# Notes on a nanobody against a glycine cleavage system H protein

The starting design was a 121-residue nanobody set against the glycine cleavage system H protein of Candidatus Firestonebacteria, or possibly one domain of it. Every structure and binding outcome here was predicted by computation, and none was measured.

Target sequence: MFPEELKYTKSHEYVKAEGNSAVFGVSQYAVDQVKDIVYVELPKIGQELRAGSPFGSLESVKAVFELIAPASGKVTAVNEVINSSPEAVSKSPYAEGWMVKVELSNPAELEKLMNSSDYQKYIESEGHH

Starting nanobody: QVQLVESGGGLVQAGGSLRLSCAASGFTFKILRMAWYRQAPGKEREWVAAILVWSGSTRYADSVKGRFTISRDNAKNTVYLQMNSLKPEDTAVYYCNVQTKLRPFGTKDYWGQGTQVTVSA

The predicted pose of the binder on its target:
Amino acid sequence: MFPEELKYTKSHEYVKAEGNSAVFGVSQYAVDQVKDIVYVELPKIGQELRAGSPFGSLESVKAVFELIAPASGKVTAVNEVINSSPEAVSKSPYAEGWMVKVELSNPAELEKLMNSSDYQKYIESEGHH
Amino acid sequence: QVQLVESGGGLVQAGGSLRLSCAASGFTFKILRMAWYRQAPGKEREWVAAILVWSGSTRYADSVKGRFTISRDNAKNTVYLQMNSLKPEDTAVYYCNVQTKLRPFGTKDYWGQGTQVTVSA
């Protein structure tokens, strides 16, 4: 459900670190909470992201949610498939549903994020299981 | 205390223009989306236009595309609806809607009391 190699945020984004670069997306928990995703707005290649600031939006029929950058960096790739097929986020958030790739400007920021175990404890307390 | 105050409604002849405004105040959570809805007598409330705060992206219902423009004044937390080429079928009470972020995840909607727009033939 929550891959151990990833880091997670309280707003339900994930980070997959790959050397000095990283992939951002949303966790399975976020997918389950939003349900009917109809639009995803992503940043442009070359845009500078700052940890804790919005980098995009996730829209359902009822609401818009911010996508919050888990770490700072420059956008090097954007998943263009999501524009025509937003359901990829729901079906495969960790694979085909990836959102952006960034070149990290401050990799130490990843140490502040939750690992899979801590994230699972976090969502269990939020959901009142 | 959260307040949404709409203004700018009134009576106008078909083909005319009106500019609605909605002043938002008292919000402690970040505003994510501002929108206009309308409700004609005997009909359900329908969405008209929206603006996303983070990107400035706008969305419009098909029935108003090309005639209505939504815009926002960041400094004043005020959203506007410029309505051009008005038709009798645009007659309705227009409602301001604000959607805020709620904690790290989730959203909450707020509604104004509405302003009447009447378009005569």
């Amino acid at each position: 459900m929550f891959p151990e190699e990833l880091k997670y945020t309280k707003s339900h984004e994930y980070v997959k670190a790959e050397g000095n670069s990283a992939v951002f997306g949303v966790s399975q928990y976020a997918v389950d909470q939003v349900k009917d995703i109809v639009y995803v707005e992503l940043p442009k290649i070359g845009q500078e992201l700052r940890a804790g600031s919005p980098f995009g939006s996730l829209e359902s029929v009822k609401a818009v949610f911010e996508l919050i950058a888990p770490a700072s960096g420059k956008v090097t790739a954007v998943n263009e498939v999501i524009n025509s097929s937003p359901e990829a986020v729901s079906k495969s958030p960790y694979a085909e549903g990836w959102m952006v790739k960034v070149e990290l400007s401050n990799p130490a920021e990843l140490e502040k994020l939750m690992n899979s175990s801590d994230y699972q404890k976090y969502i269990e307390s939020e959901g009142h299981h | 205390q959260v307040q949404l105050v709409e203004s700018g409604g009134g009576l106008v002849q078909a083909g005319g223009s009106l500019r609605l405004s909605c002043a938002a105040s008292g919000f402690t959570f970040k505003i994510l989306r501002m929108a206009w809805y309308r409700q004609a007598p005997g009909k359900e409330r329908e969405w008209v236009a929206a603006i996303l705060v983070w990107s400035g992206s706008t969305r419009y219902a098909d029935s108003v595309k090309g005639r209505f423009t939504i815009s926002r004044d960041n400094a004043k937390n005020t959203v506007y609806l410029q309505m051009n080429s008005l038709k009798p079928e645009d007659t309705a009470v227009y409602y301001c809607n604000v959607q805020t972020k709620l904690r790290p995840f989730g959203t909450k909607d707020y509604w104004g009391q509405g302003t009447q727009v009447t378009v005569s033939a």

Residues were numbered sequentially along each chain, without an antibody numbering scheme. The nanobody's CDR1 lay over the target's Val64 and Glu66, while CDR2 met the strands carrying Glu41 and Glu59. From CDR3, Gln99 hydrogen-bonded to the backbone of the target's Lys62 and Val64, and Phe105 reached between helix and strand residues. Each design was made from, and compared with, the best one so far, called the baseline.

## The CDR3 aromatic

The first design changed the nanobody's phenylalanine 105 to tryptophan. The phenylalanine had rested against the target's His12, Gln33, Val34 and Phe65. Bottom line on this swap: improved predicted binding. Trp105 kept those neighbours, added the target's Ser11 and Ala30, and hydrogen-bonded to the Ser11 backbone. The larger ring probably filled the pocket more fully, and its NH offered a donor that phenylalanine lacks. This design became the baseline.

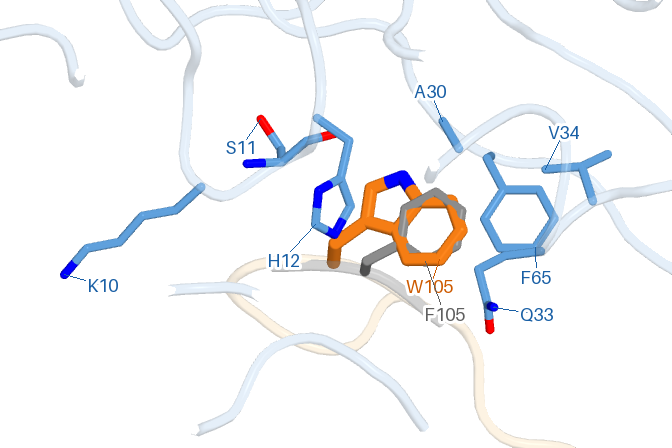
Phenylalanine 105 to tryptophan, with the old side chain in gray, the new one in orange, and target residues including Ser11, His12 and Phe65 in blue. Dashes in these pictures mark polar contacts in a single prediction; the text follows the consensus of the predictions, so the two can differ.

## CDR2 and the acidic strands

Next came serine 57 to threonine, at a CDR2 residue that had hydrogen-bonded to the target's Glu41. When threonine was introduced, the modelled complex was weaker. Thr57 made no lasting contact with the target. It still had a hydroxyl, so its added methyl may have kept that group from facing the carboxylate. Serine stayed.

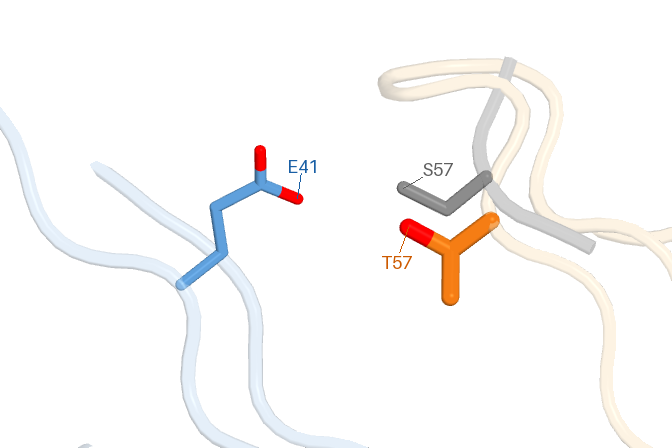
Serine 57 to threonine, beside the target's Glu41.

Another design changed the nanobody's arginine 59 to glutamine. The arginine had formed salt bridges with the target's Glu41 and Glu59 and leaned on Tyr39. Where this swap was made, predicted affinity fell steeply, and the nanobody could no longer be placed reliably. Glutamine is shorter and neutral, which suggested that these neighbouring carboxylates needed a long, positive partner. Arginine was kept.

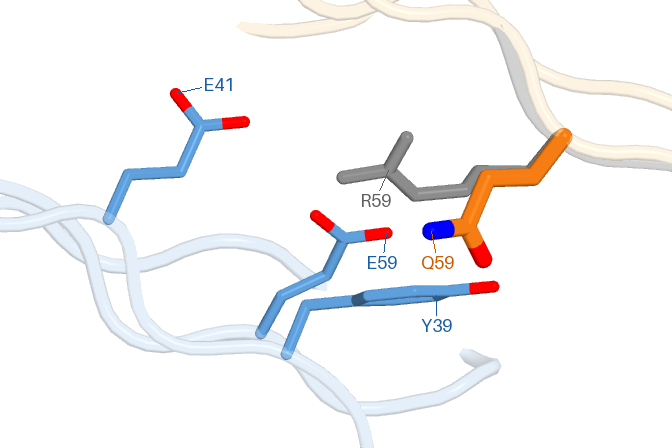
Arginine 59 to glutamine, overlaid on the baseline pose with the target's Tyr39, Glu41 and Glu59.

The following design paired tryptophan 54 to arginine with tryptophan 105 to phenylalanine. In the baseline, Trp54 had lain on the target's Gly56, and Trp105 had occupied the pocket by His12 and Phe65. The variant's computed grip loosened greatly, leaving no trustworthy pose. Since Phe105 restored the original residue, this was the starting design with only Arg54 changed. That pointed to position 54, where a flexible, charged chain was probably a poor substitute for a flat ring lying over a glycine. Neither swap was kept.

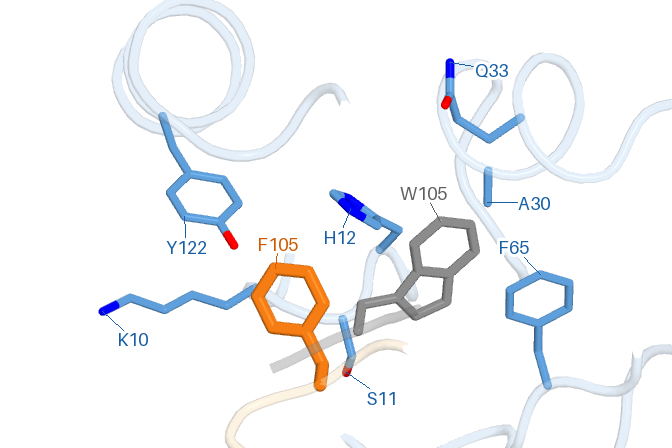
Tryptophan 105 to phenylalanine, overlaid on the baseline pose with target residues including Ser11, His12 and Phe65.

## Around the target's Val64 and Glu66

In CDR3, the next swap was lysine 101 to tyrosine. The lysine had made a salt bridge with the target's Glu66. Bottom line on Tyr101: predicted binding essentially unaffected. The tyrosine found no stable partner, and contacts shifted elsewhere: the nanobody's Trp54 gained a hydrogen bond to the target's Ser57, while Leu32 left the target's Val64. The bridge seemed to be worth little, perhaps because water competes well for exposed charges. The baseline stood.

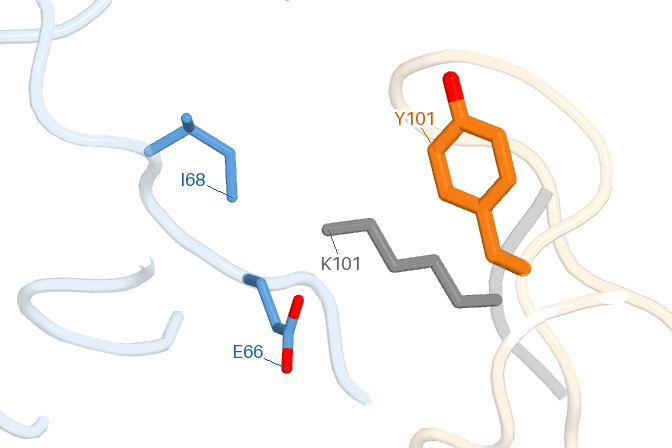
Lysine 101 to tyrosine, near the target's Glu66 and Ile68.

Leucine 32 to glycine was then combined with arginine 59 to tyrosine. The CDR1 leucine had covered the target's Val64 and Glu66, and the arginine had bridged Glu41 and Glu59. When both swaps were introduced, the predicted complex was far weaker and its arrangement uncertain. Losing the positive charge could have been enough, judging by the glutamine variant, but glycine also removed a nonpolar side chain. Their shares could not be separated, and both were dropped.

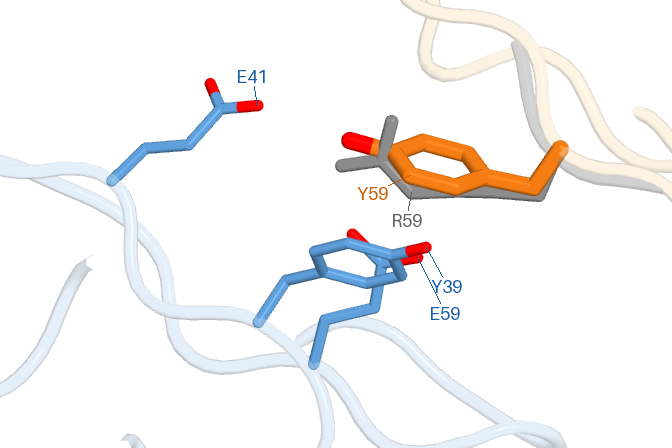
Arginine 59 to tyrosine, overlaid on the baseline pose with the target's Tyr39, Glu41 and Glu59.

The neighbouring CDR1 swap was arginine 33 to tyrosine. In this baseline the arginine had hydrogen-bonded to the backbone of the target's Val61 and Lys62 and lain against Val64. Where tyrosine took its place, expected affinity dropped sharply, and no dependable pose emerged. A rigid ring probably could not follow the arginine's path across Val64 to the backbone carbonyls. Arg33 remained.

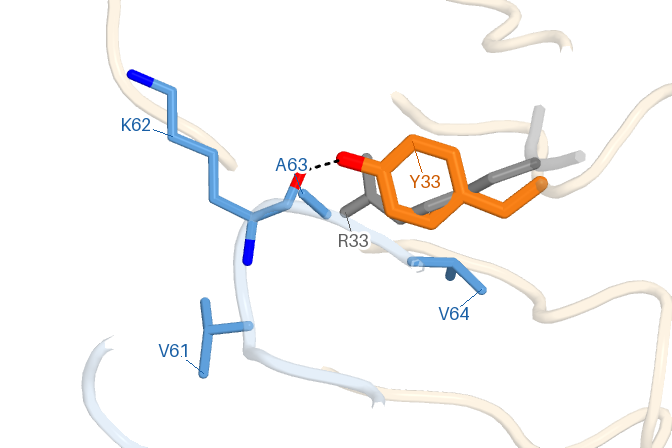
Arginine 33 to tyrosine, with the target's Val61, Lys62, Ala63 and Val64.

## The pocket and the adjoining loop

One design changed the nanobody's tryptophan 105 to tyrosine. The tryptophan had bonded to the target's Ser11 backbone amid His12, Ala30, Gln33, Val34 and Phe65. The modelled grip of this variant loosened severely, with no convincing placement on the target. Phenylalanine had sat there in the starting design, so a smaller ring alone was an unlikely explanation. More plausibly, the hydroxyl pointed into nonpolar surroundings without a partner. Tryptophan stayed.

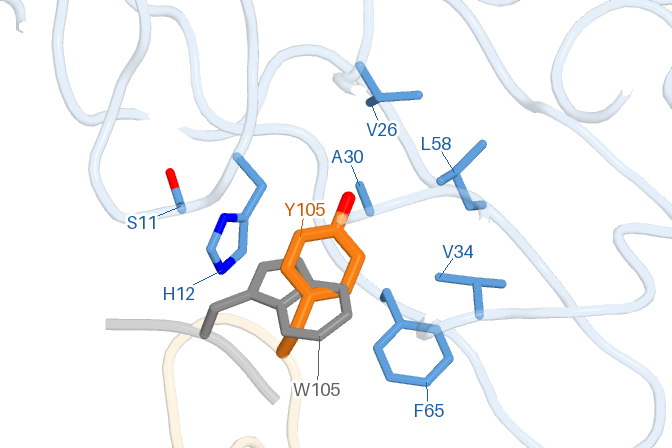
Tryptophan 105 to tyrosine, among target residues including Val26, Val34, Leu58 and Phe65.

One position along came glycine 106 to valine. The glycine had only grazed the target's Phe65. Bottom line on Val106: greatly improved predicted binding. The valine hardly touched Phe65 either, so its own contacts did not explain the gain. Next door, however, Trp105 now reached the target's Val26 and Leu58 while packing less against Ser11, and Pro104 moved from the target's Lys10 to Ser11. Replacing a flexible glycine may have steadied the loop and seated the ring deeper. This became the baseline.

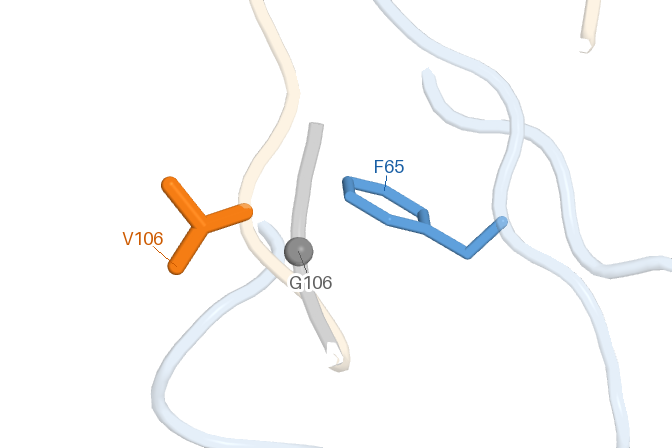
Glycine 106 to valine, beside the target's Phe65.

## CDR1 and its neighbours

On that baseline, a design changed leucine 32 to glutamate. The leucine had sat against the target's Val64 and Glu66. When glutamate was introduced, the computed complex was weaker. Glu32 lost Val64 and put its negative charge close to Glu66. The nanobody's Lys101 lost its bridge to Glu66 and Lys30 its packing there, although Trp54 gained a contact. Charge repulsion and lost nonpolar cover were the likely costs, and leucine was retained.

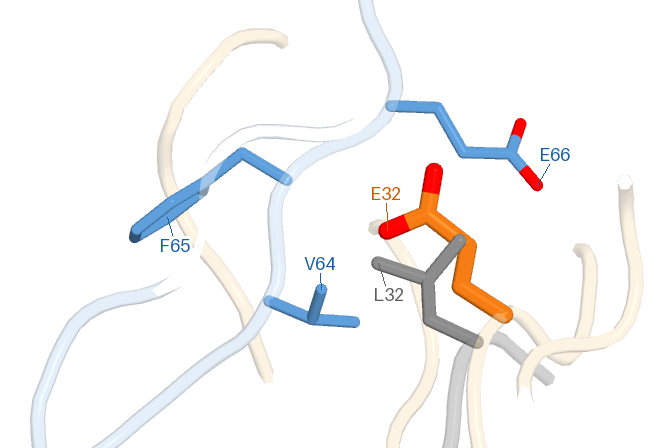
Leucine 32 to glutamate, with the target's Val64, Phe65 and Glu66.

The next design joined leucine 32 to asparagine with serine 57 to asparagine. The leucine had contacted the target's Val64 and Glu66, and the serine had bonded to Glu41. Where both swaps were made, predicted affinity slipped a long way. Asn57 still hydrogen-bonded to Glu41 and also packed against it, whereas Asn32 merely brushed Val64 and Glu66. Poorer packing at position 32 was a plausible cause, but neither swap was tested alone. Both were set aside.

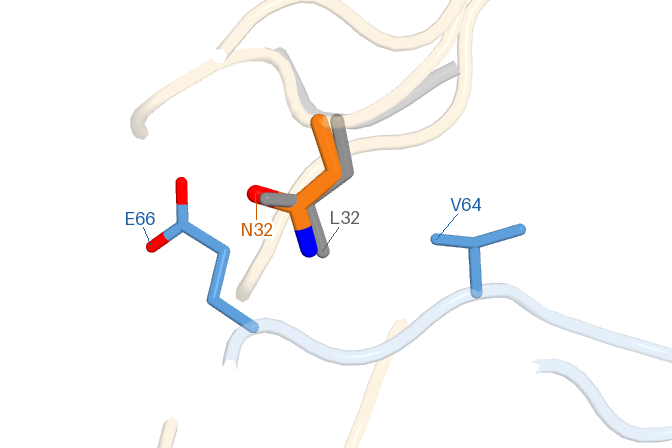
Leucine 32 to asparagine, near the target's Val64 and Glu66.

Arginine 33 to tyrosine was tried again, now with Val106 present. Here the arginine's only steady partner had been the target's Val64. The variant's predicted grip loosened, though less drastically than before. Tyr33 lay against Val64, but the nanobody's Leu32 lost its own contact there. With no backbone bonds to lose this time, the result suggested that the ring also fitted this spot less well than a flexible chain. Arginine was again kept.

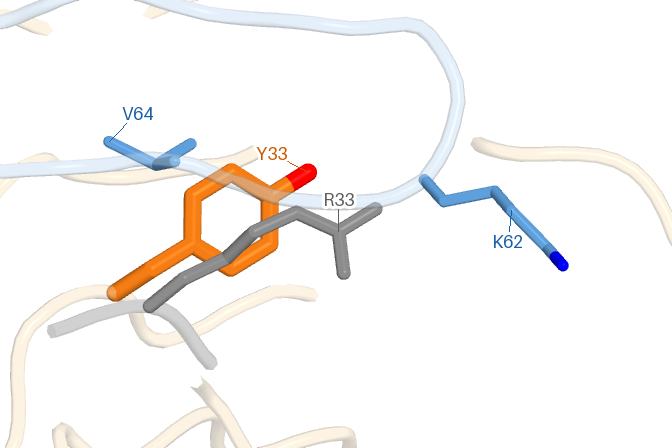
Arginine 33 to tyrosine, beside the target's Lys62 and Val64.

## Along CDR3

Threonine 100 to valine was made together with lysine 101 to glutamate. The threonine had no regular contact with the target, while the lysine had bridged to Glu66. Bottom line on the pair: improved predicted binding. Neither new residue touched the target steadily, and the nanobody's Trp54 picked up contact with Glu66. These contacts did not clearly explain the gain, and neither swap could be credited alone. As with Tyr101, the salt bridge appeared dispensable. Both swaps entered the baseline.

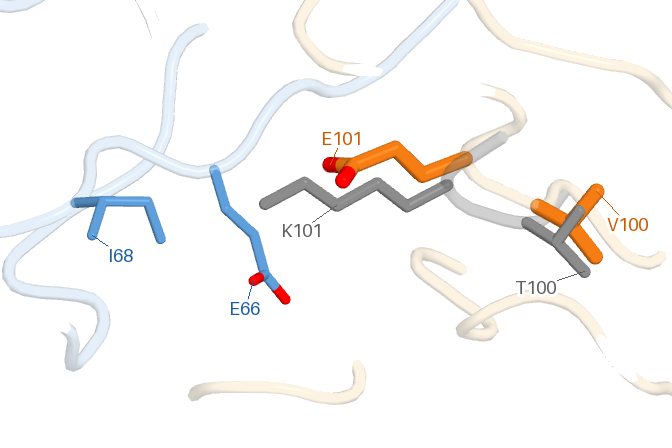
Threonine 100 to valine and lysine 101 to glutamate, with the target's Glu66 and Ile68.

Tryptophan 105 to phenylalanine was then made by itself. The tryptophan had bonded to the target's Ser11 backbone and nestled among His12, Val26, Ala30, Gln33, Val34, Leu58, Phe65 and Leu67. When phenylalanine was introduced, the modelled complex was about as tight as before. Phe105 gave up the hydrogen bond, Val26 and Leu67 but kept the rest, including Leu58, which it had not reached in the starting design. The altered loop may have seated either ring well enough. The baseline kept tryptophan.

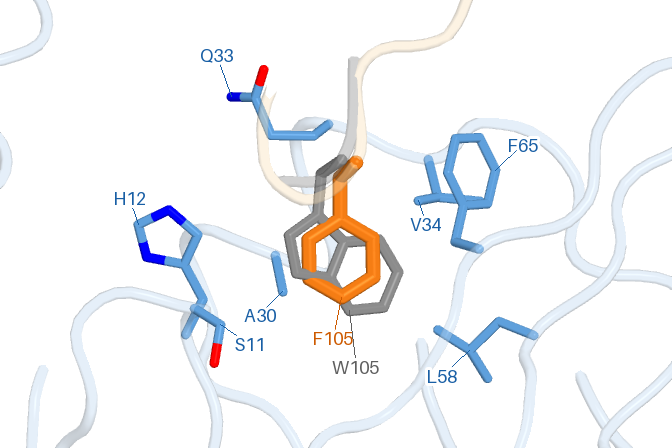
Tryptophan 105 to phenylalanine, among target residues including His12, Val34, Leu58 and Phe65.

A further design combined tryptophan 105 to phenylalanine with valine 106 to alanine. The tryptophan had filled the same pocket, and the valine had skimmed the target's Phe65. Where these swaps were made, predicted affinity was roughly preserved. Phe105 made the same contacts as in the preceding design, and Ala106 scarcely met Phe65. Alanine thus seemed to serve about as well as valine, consistent with position 106 restraining the backbone more than supplying bulk. The baseline did not change.

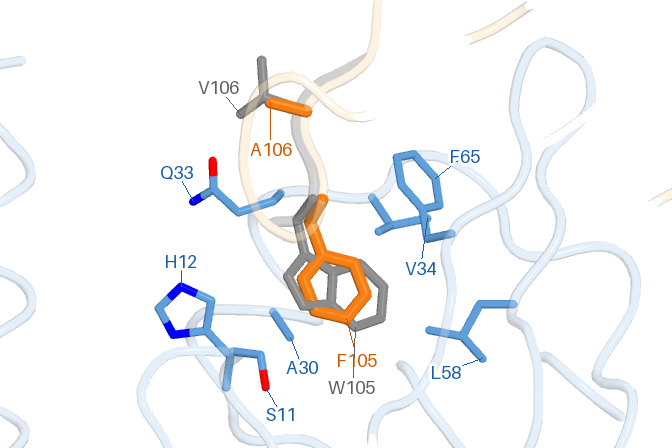
Tryptophan 105 to phenylalanine and valine 106 to alanine, with target residues including His12, Leu58 and Phe65.

Another swap was threonine 107 to alanine, at a CDR3 residue that had rested on the target's Phe65. The computed grip of the alanine variant loosened. Ala107 still touched Phe65, and the nanobody's Arg103 gained a contact with the target's His129. The contacts gave no clear reason for the loss, though the branched threonine may have covered the ring or supported the loop better. Threonine was retained.

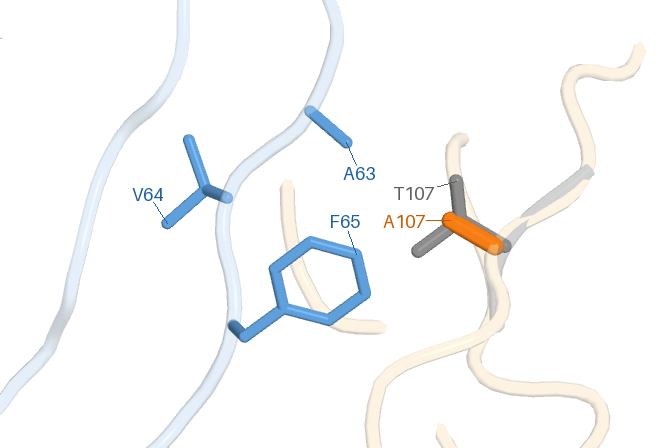
Threonine 107 to alanine, with the target's Ala63, Val64 and Phe65.

## The whole interface

The best design carried threonine 100 to valine, lysine 101 to glutamate, phenylalanine 105 to tryptophan and glycine 106 to valine, all in CDR3. It was predicted to bind far better than the start, with a confidently modelled interface.

Final nanobody: QVQLVESGGGLVQAGGSLRLSCAASGFTFKILRMAWYRQAPGKEREWVAAILVWSGSTRYADSVKGRFTISRDNAKNTVYLQMNSLKPEDTAVYYCNVQVELRPWVTKDYWGQGTQVTVSA

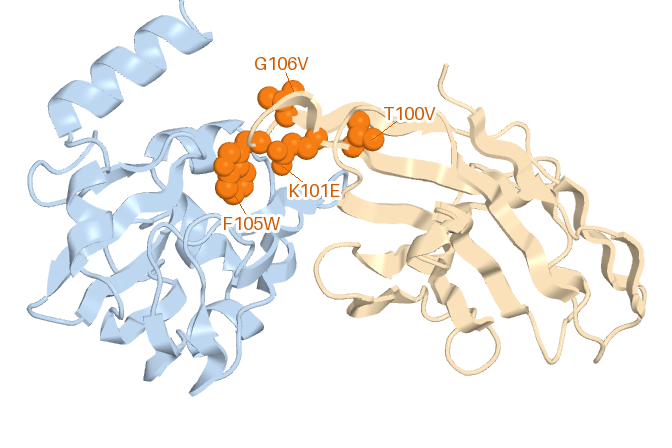
The whole final complex, with the target in pale blue, the nanobody in pale orange, and the side chains that differ from the start as orange spheres.

The predictions favored an aromatic at nanobody position 105, in the pocket lined by the target's His12, Val34, Leu58 and Phe65. Tryptophan led at first, and phenylalanine matched it in the altered loop. Beside it they favored valine over glycine at 106, with alanine tolerated alongside Phe105, and threonine over alanine at 107. Val100 and Glu101 were favored as a pair, with no need for a salt bridge from 101.

In CDR2, the models favored Arg59 against the target's Glu41 and Glu59, a small hydroxyl from Ser57 toward Glu41, and the flat ring of Trp54 over the target's Gly56. In CDR1, they favored nonpolar Leu32 and flexible Arg33 over the target's Val64. The nanobody's Lys30, Ser55 and Gln99 also made polar contacts but were never varied. The predictions argued against tyrosine at 33 or 105, arginine at 54, threonine at 57, a neutral residue at 59, and a negative charge at 32 beside the target's Glu66.